# Side-chain preferences at a minibinder interface with thioredoxin 1

The surface that the binder covered on thioredoxin 1 from Oceanidesulfovibrio comprised a helix, a neighbouring strand and the loops beside them. It mixed aromatic and aliphatic side chains with several charged ones. The binder was a helical miniprotein of 87 residues.

Target sequence: MMQNTTTTVCQDTIEASTGTLLVGFLGTSYAMSVQAMDVEWLCRNRLEFLPVCGEPSLYSSYSVRGLPTYVLFENGKEVGRHLGRLDADALDSLLEAVFGVLKCQ

Starting binder sequence: GEEEKKKAVEEIEKILEELDKEDPEELKEPKGPVKRMIERFKEADEKMLKRKAEVIKMFIKPAKLEGKEIFAKFLERVLEILEKFLQ

The binder's second helix lay along the target helix, its third reached from the target strand to target T28 and Y30, and the following loop and fourth helix also met Y30. All structures, and all judgements of whether an edit strengthened, weakened or maintained binding, were computed rather than measured. In each trial a script edited the running best, initially the starting design.

## Around target Y30 and along its helix

Trial 1 changed F to K at position 71, and predicted affinity for the target was greatly reduced. Binder F71, on the fourth helix, had rested against target Y30 and M37. The variant could not be placed reliably, but a charged amine would plausibly be a poor substitute for a ring between aromatic and sulfur-bearing neighbours.

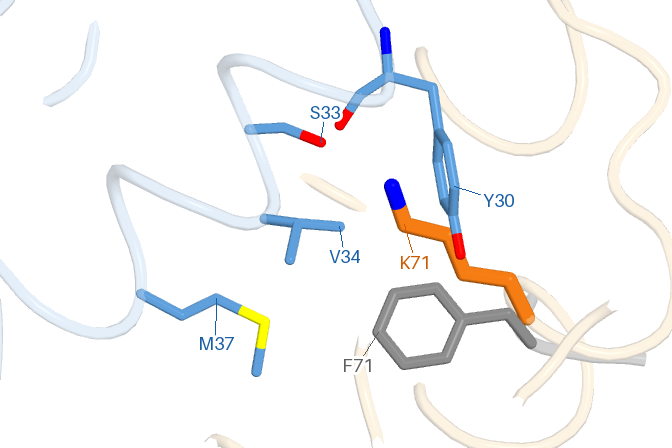
F to K at position 71, overlaid on the earlier pose, with the old side chain gray, the new one orange and target Y30, S33, V34 and M37 blue. Here and below, any dashes link polar atoms that lie close in one sampled model; the text counts only contacts that most of the models share.

For trial 2, F to S at position 59, the predicted binding outlook was negative. From the third helix, binder F59 had spanned S33, A36 and M37 on the target helix and P51 on the target strand. No dependable pose emerged, although serine was probably too small and polar to fill that space.

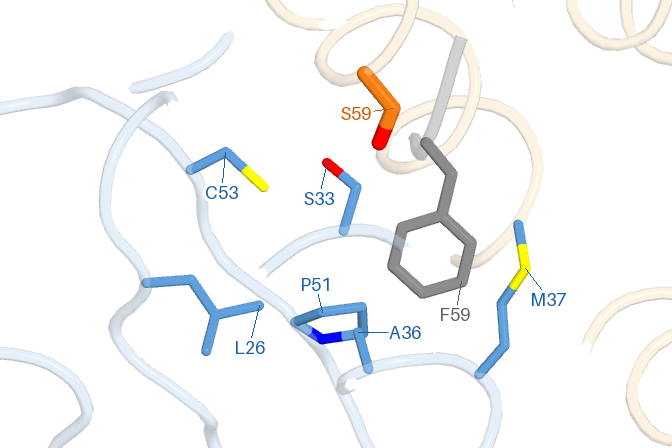
F to S at position 59, with target S33, A36, M37 and P51.

Trial 3 combined P to E at position 30 with R to F at position 40, and the computed effect on binding was negative. On the second helix, binder P30 had touched target V34, while binder R40 had lain against target W41 and R44. With the new contacts uncertain, the cost could have come from a charge beside valine, a rigid ring replacing a flexible chain, or both.

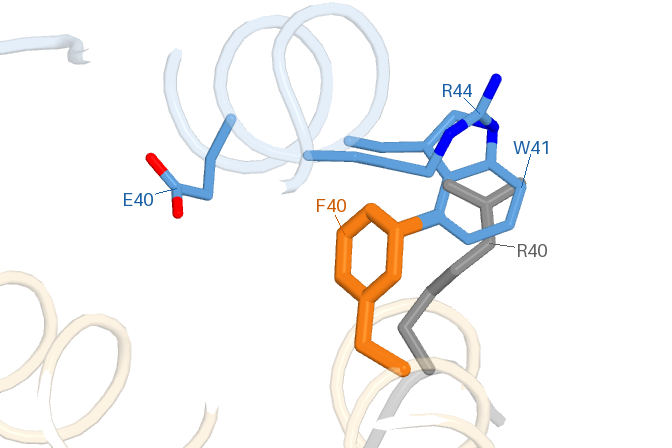
R to F at position 40, with target E40, W41 and R44.

After A to L at position 63 and K to M at position 68 in trial 4, predicted affinity was reduced. Binder A63, on the third helix, and K68, in the following loop, had both contacted target Y30. The variant's placement was unresolved, but making these residues more hydrophobic was apparently not enough to suit the tyrosine.

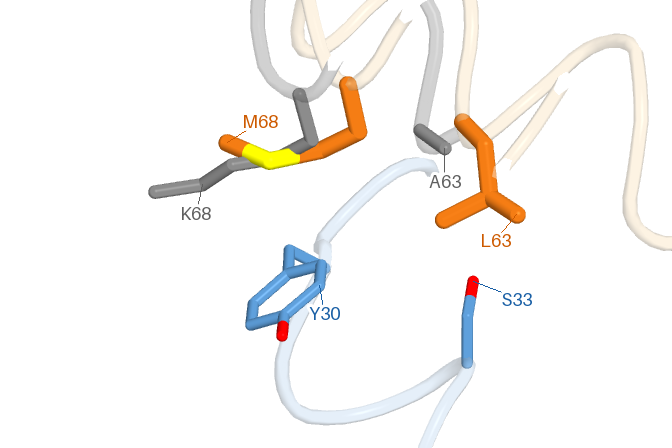
A to L at position 63 and K to M at position 68, with target Y30 and S33.

Trial 5 paired K to L at position 68 with F to W at position 71, giving an unfavourable modelled outlook for binding. Both original residues had adjoined target Y30, with binder F71 also reaching target M37. The larger indole may have crowded this site, though the edits were not separated and no trustworthy geometry was obtained.

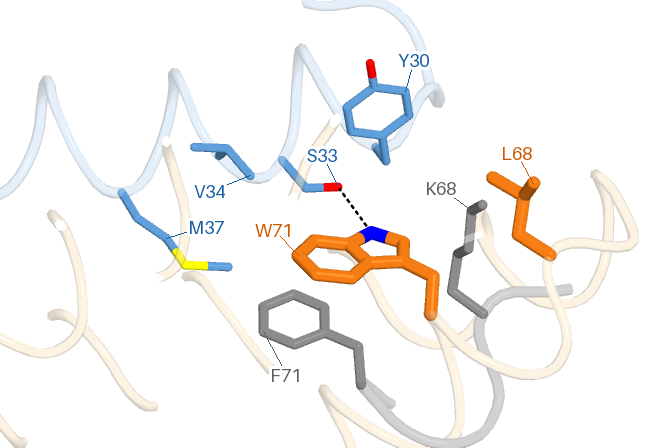
K to L at position 68 and F to W at position 71, with target Y30, V34 and M37.

In trial 6, the predicted effect of A to P at position 63 on binding was negative. The alanine had sat against target Y30, and the proline's contacts could not be assigned. Proline lacks a backbone amide hydrogen, so another directly after binder P62 may have distorted the third helix.

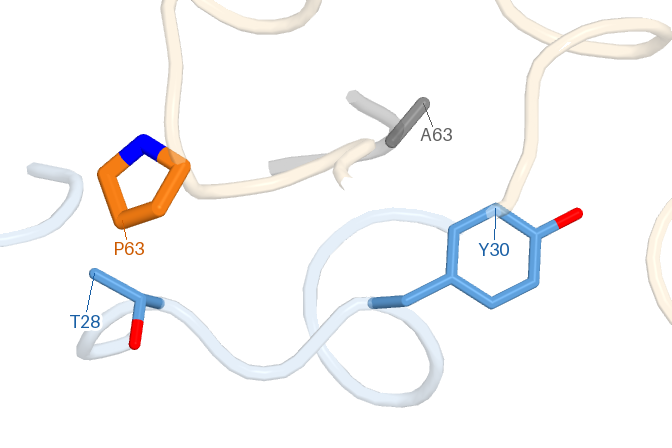
A to P at position 63, overlaid on the earlier pose, with target T28 and Y30.

Trial 7 introduced F to L at position 59 and E to K at position 66, and computed affinity fell sharply. Binder F59 had bridged the target's helix and strand, while binder E66 had touched target Y30 and hydrogen-bonded to its backbone. The variant had no reliable pose. Leucine offers less surface than phenylalanine, and a lysine side chain cannot accept a hydrogen bond, so either edit could have contributed.

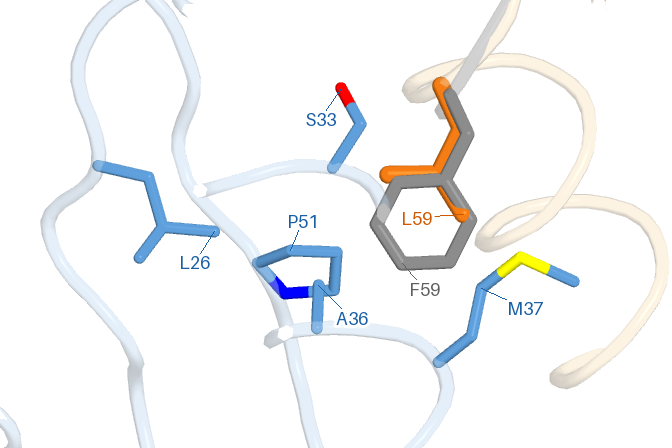
F to L at position 59, with target S33, A36, M37 and P51.

## The target strand and the helix from M37 to R44

For V to R at position 55 in trial 8, the predicted binding outlook was roughly neutral, and the edit was not retained. On the third helix, the valine had touched target P51. The arginine kept that contact, reached target L50, formed a salt bridge with target E48 and hydrogen-bonded to the backbone of target F49, while binder P33 lost target V34. The cost of ordering and desolvating a long charged chain may have offset the added interactions.

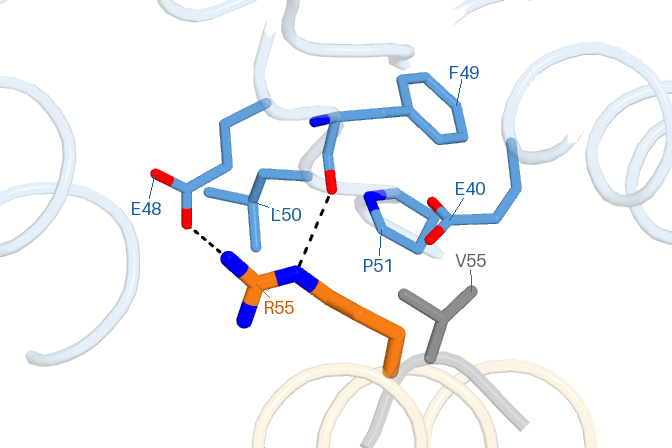
V to R at position 55, with target E48, F49, L50 and P51.

Trial 9 changed M to I at position 37 and F to I at position 71, with a negative computed effect on binding. Binder M37 and F71 had converged on the target's own M37, and F71 had also met target Y30. The shorter, branched isoleucines may have reached this patch less well, although their placement remained uncertain.

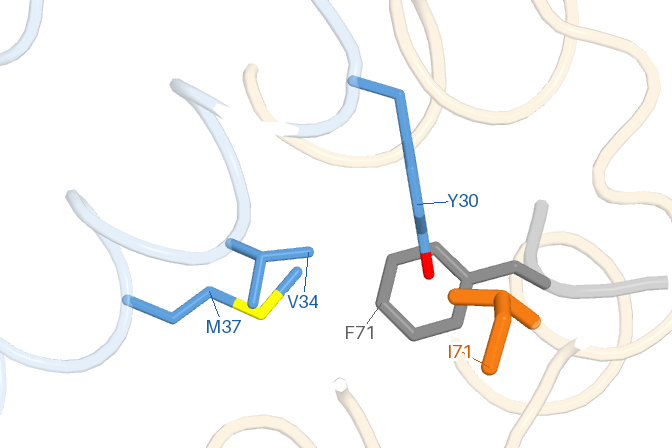
F to I at position 71, with target Y30, V34 and M37.

After R to M at position 40 in trial 10, predicted affinity was greatly improved, and the variant became the running best. The methionine preserved the arginine's contacts with target W41 and R44 and added target E40. Elsewhere, binder E43 gained a salt bridge with target R44, and binder P33 lost contact with target D38. A flexible, uncharged chain probably suited the tryptophan and the aliphatic stems of its neighbours, without holding a positive charge beside target R44.

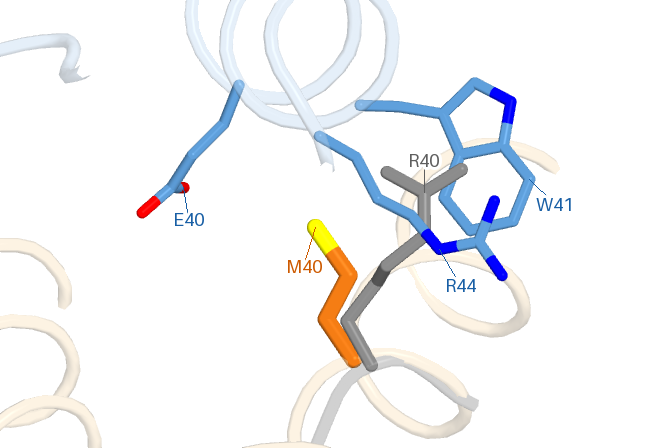
R to M at position 40, with the old binder overlaid on the new pose beside target E40, W41 and R44.

## The target loops and the adjoining helix

Trial 11, made on the design now carrying M40, changed P to L at position 62, and the modelled binding outlook was strongly negative. In the running best, this third-helix proline had met target T28 and S29. The leucine met target T28, S33 and C53. Binder E39, M58 and E66 gained contacts with target W41, V52 and S29, respectively, but the salt bridge from binder E43 to target R44 disappeared. These exchanges did not readily explain so large a loss; proline may have set a helix shape that fitted the target loop.

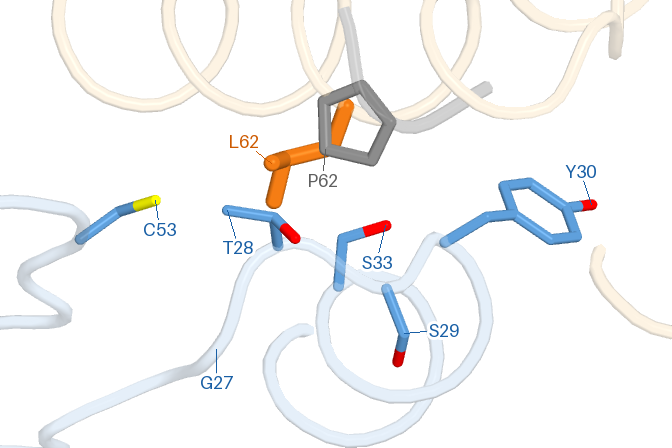
P to L at position 62, with target T28, S29, S33 and C53.

In trial 12, the predicted effect on binding of P to E at position 33 and R to E at position 36 was strongly negative. On the second helix, binder P33 had covered target V34 and M37, while binder R36 had formed a salt bridge with target D38 and leaned on target W41. No credible arrangement was found for the variant, whose new carboxylates may have been repelled by target D38.

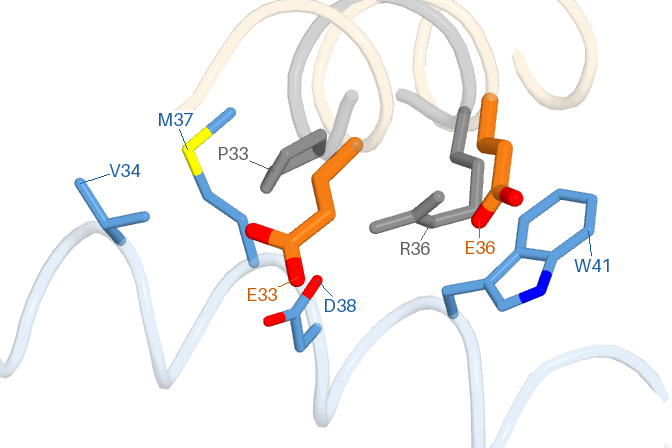
P to E at position 33 and R to E at position 36, overlaid on the earlier pose, with target V34, M37, D38 and W41.

Trial 13 changed K to D at position 68, and expected affinity dropped steeply. The loop lysine had lain against target Y30, whereas the aspartate could not be located with confidence. Lysine can offer an aromatic ring both a long aliphatic stem and a positive charge, and the loss of either might have mattered.

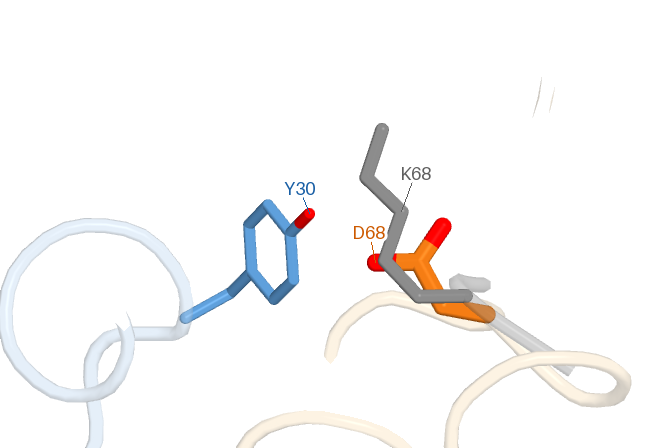
K to D at position 68, overlaid on the earlier pose, with target Y30.

For trial 14, M to V at position 58, the computed binding outlook was about neutral, and the running best kept its methionine. Both side chains reached target P51 and C53 from the third helix. Binder P62 exchanged target S29 for S33, while binder P33 and A63 gained contacts with target D38 and Y30, respectively. A smaller hydrophobic residue apparently sufficed to do the methionine's work.

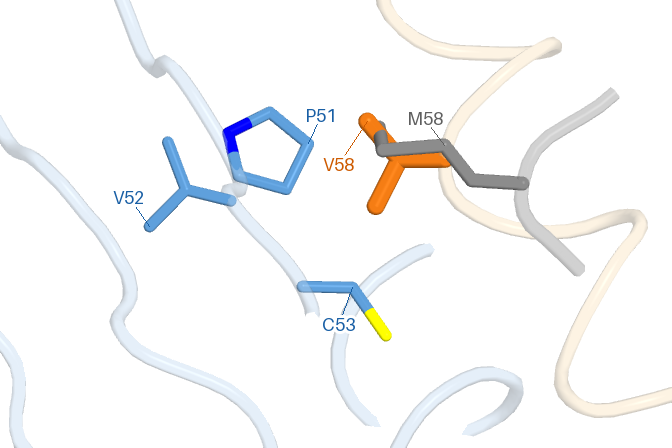
M to V at position 58, with target P51, V52 and C53.

The modelled effect on binding of P to L at position 33, in trial 15, was strongly negative. The proline had fitted against target V34 and M37, and the variant yielded no secure pose. Since leucine is also nonpolar, the result suggested that proline's compact shape or backbone constraint mattered more than hydrophobicity alone.

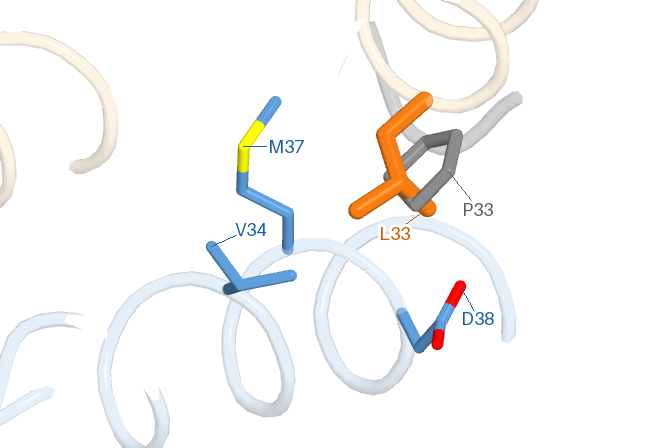
P to L at position 33, with target V34, M37 and D38.

Trial 16 combined M to V at position 37 with F to V at position 71, and predicted affinity was much reduced. Where the methionine had rested on target M37, binder V37 only grazed target M37 and E40; binder V71 kept the contact with target Y30. Binder V34 gained target M37, and binder K52 and V55 settled against target E40, but binder E43 lost its salt bridge and binder P62 lost target S29. The shorter side chains probably left space that this rearrangement filled poorly.

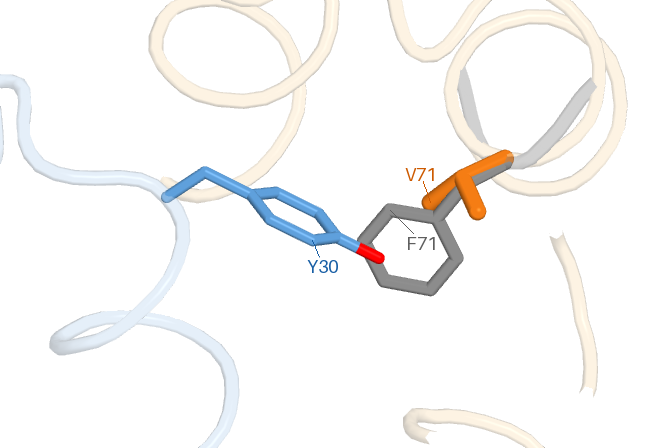
F to V at position 71, with the old binder overlaid on the new pose beside target Y30.

With P to R at position 62 and K to Y at position 68, trial 17 had a very unfavourable predicted outlook for binding. Binder R62 retained target T28 but not S29, and binder Y68 still touched target Y30. Binder P30 and P33 gained target Y30 and D38, respectively, while binder E66 lost its hydrogen bond to the backbone of target Y30. That loss may have contributed, but could not be assigned to either edit.

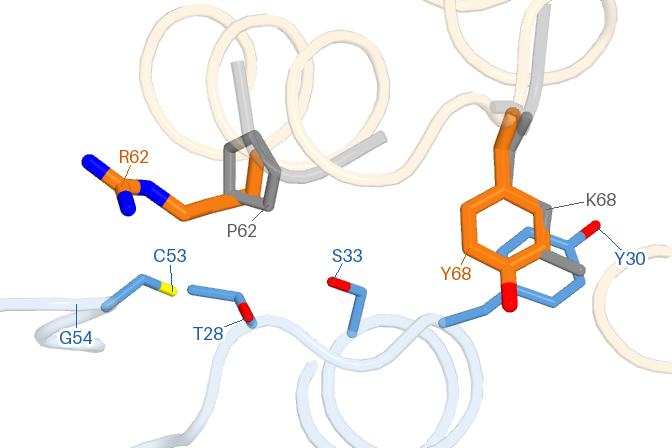
P to R at position 62 and K to Y at position 68, with the old binder overlaid on the new pose beside target T28, Y30, S33 and C53.

Trial 18 joined P to L at position 33 with A to P at position 63, and the computed effect on binding was strongly negative. Binder P33 had contacted target V34 and M37, whereas binder A63 had only brushed target Y30. The new contacts were indeterminate. Each edit had been unfavourable alone, and there was no sign that one rescued the other.

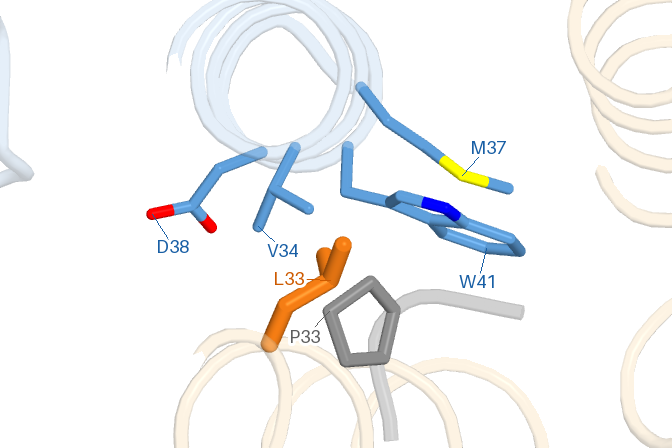
P to L at position 33, with target V34, M37, D38 and W41.

After R to K at position 51 and M to W at position 58 in trial 19, predicted affinity was improved, and both edits entered the running best. On the third helix, binder K51 preserved the salt bridge with target E48 and also lay against that residue. Binder W58 kept target P51 and C53, extended to target V52 and E55, and hydrogen-bonded to the backbone of P51. Binder P62 traded target S29 for S33, binder A63 gained target Y30, and binder E43 lost its salt bridge. The broad indole with its NH donor offered a plausible explanation, although neither edit was tested alone.

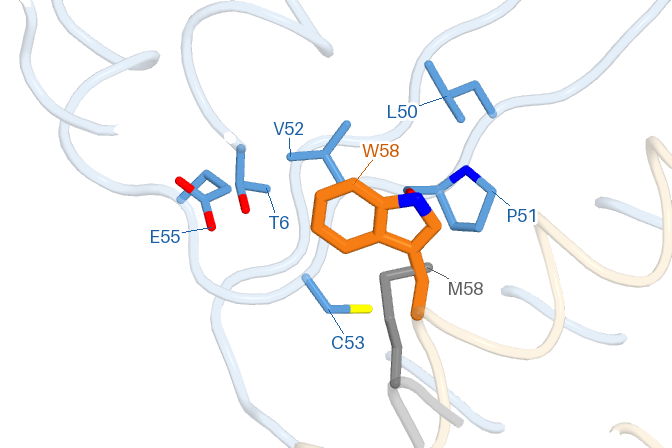
M to W at position 58, with target P51, V52, C53 and E55.

## The interface as a whole

The best design overall carried R to M at position 40, R to K at position 51 and M to W at position 58. It was predicted to bind far better than the starting design, and its interface was modelled with confidence.

Final binder sequence: GEEEKKKAVEEIEKILEELDKEDPEELKEPKGPVKRMIEMFKEADEKMLKKKAEVIKWFIKPAKLEGKEIFAKFLERVLEILEKFLQ

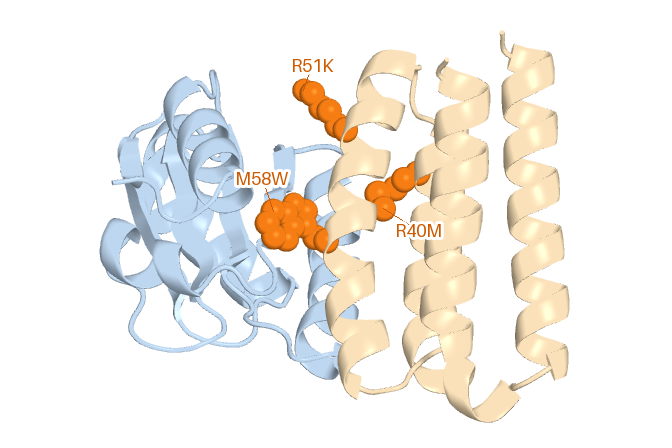
The whole final complex, with the target pale blue, the binder pale orange and the side chains that differ from the start as orange spheres.

Along the target helix, the predictions favoured a flexible, uncharged side chain at binder position 40, facing target E40, W41 and R44. They also favoured keeping phenylalanine at binder positions 59 and 71, around target M37, and proline at positions 33 and 62. Methionine at binder position 37 and arginine at position 36, opposite target D38, were supported only by paired edits. Around target Y30, the preferred binder residues were the small A63, the long, cationic K68 and, again on paired evidence, the hydrogen-bond acceptor E66.

Along the target strand, the predictions favoured binder W58 together with K51 opposite target E48, and tolerated arginine at binder position 55 or valine at position 58. They argued against shrinking or charging the phenylalanine sites, replacing the prolines at positions 33 and 62 with bulkier residues, adding proline at position 63, and placing acids at position 68 or at positions 33 and 36 together.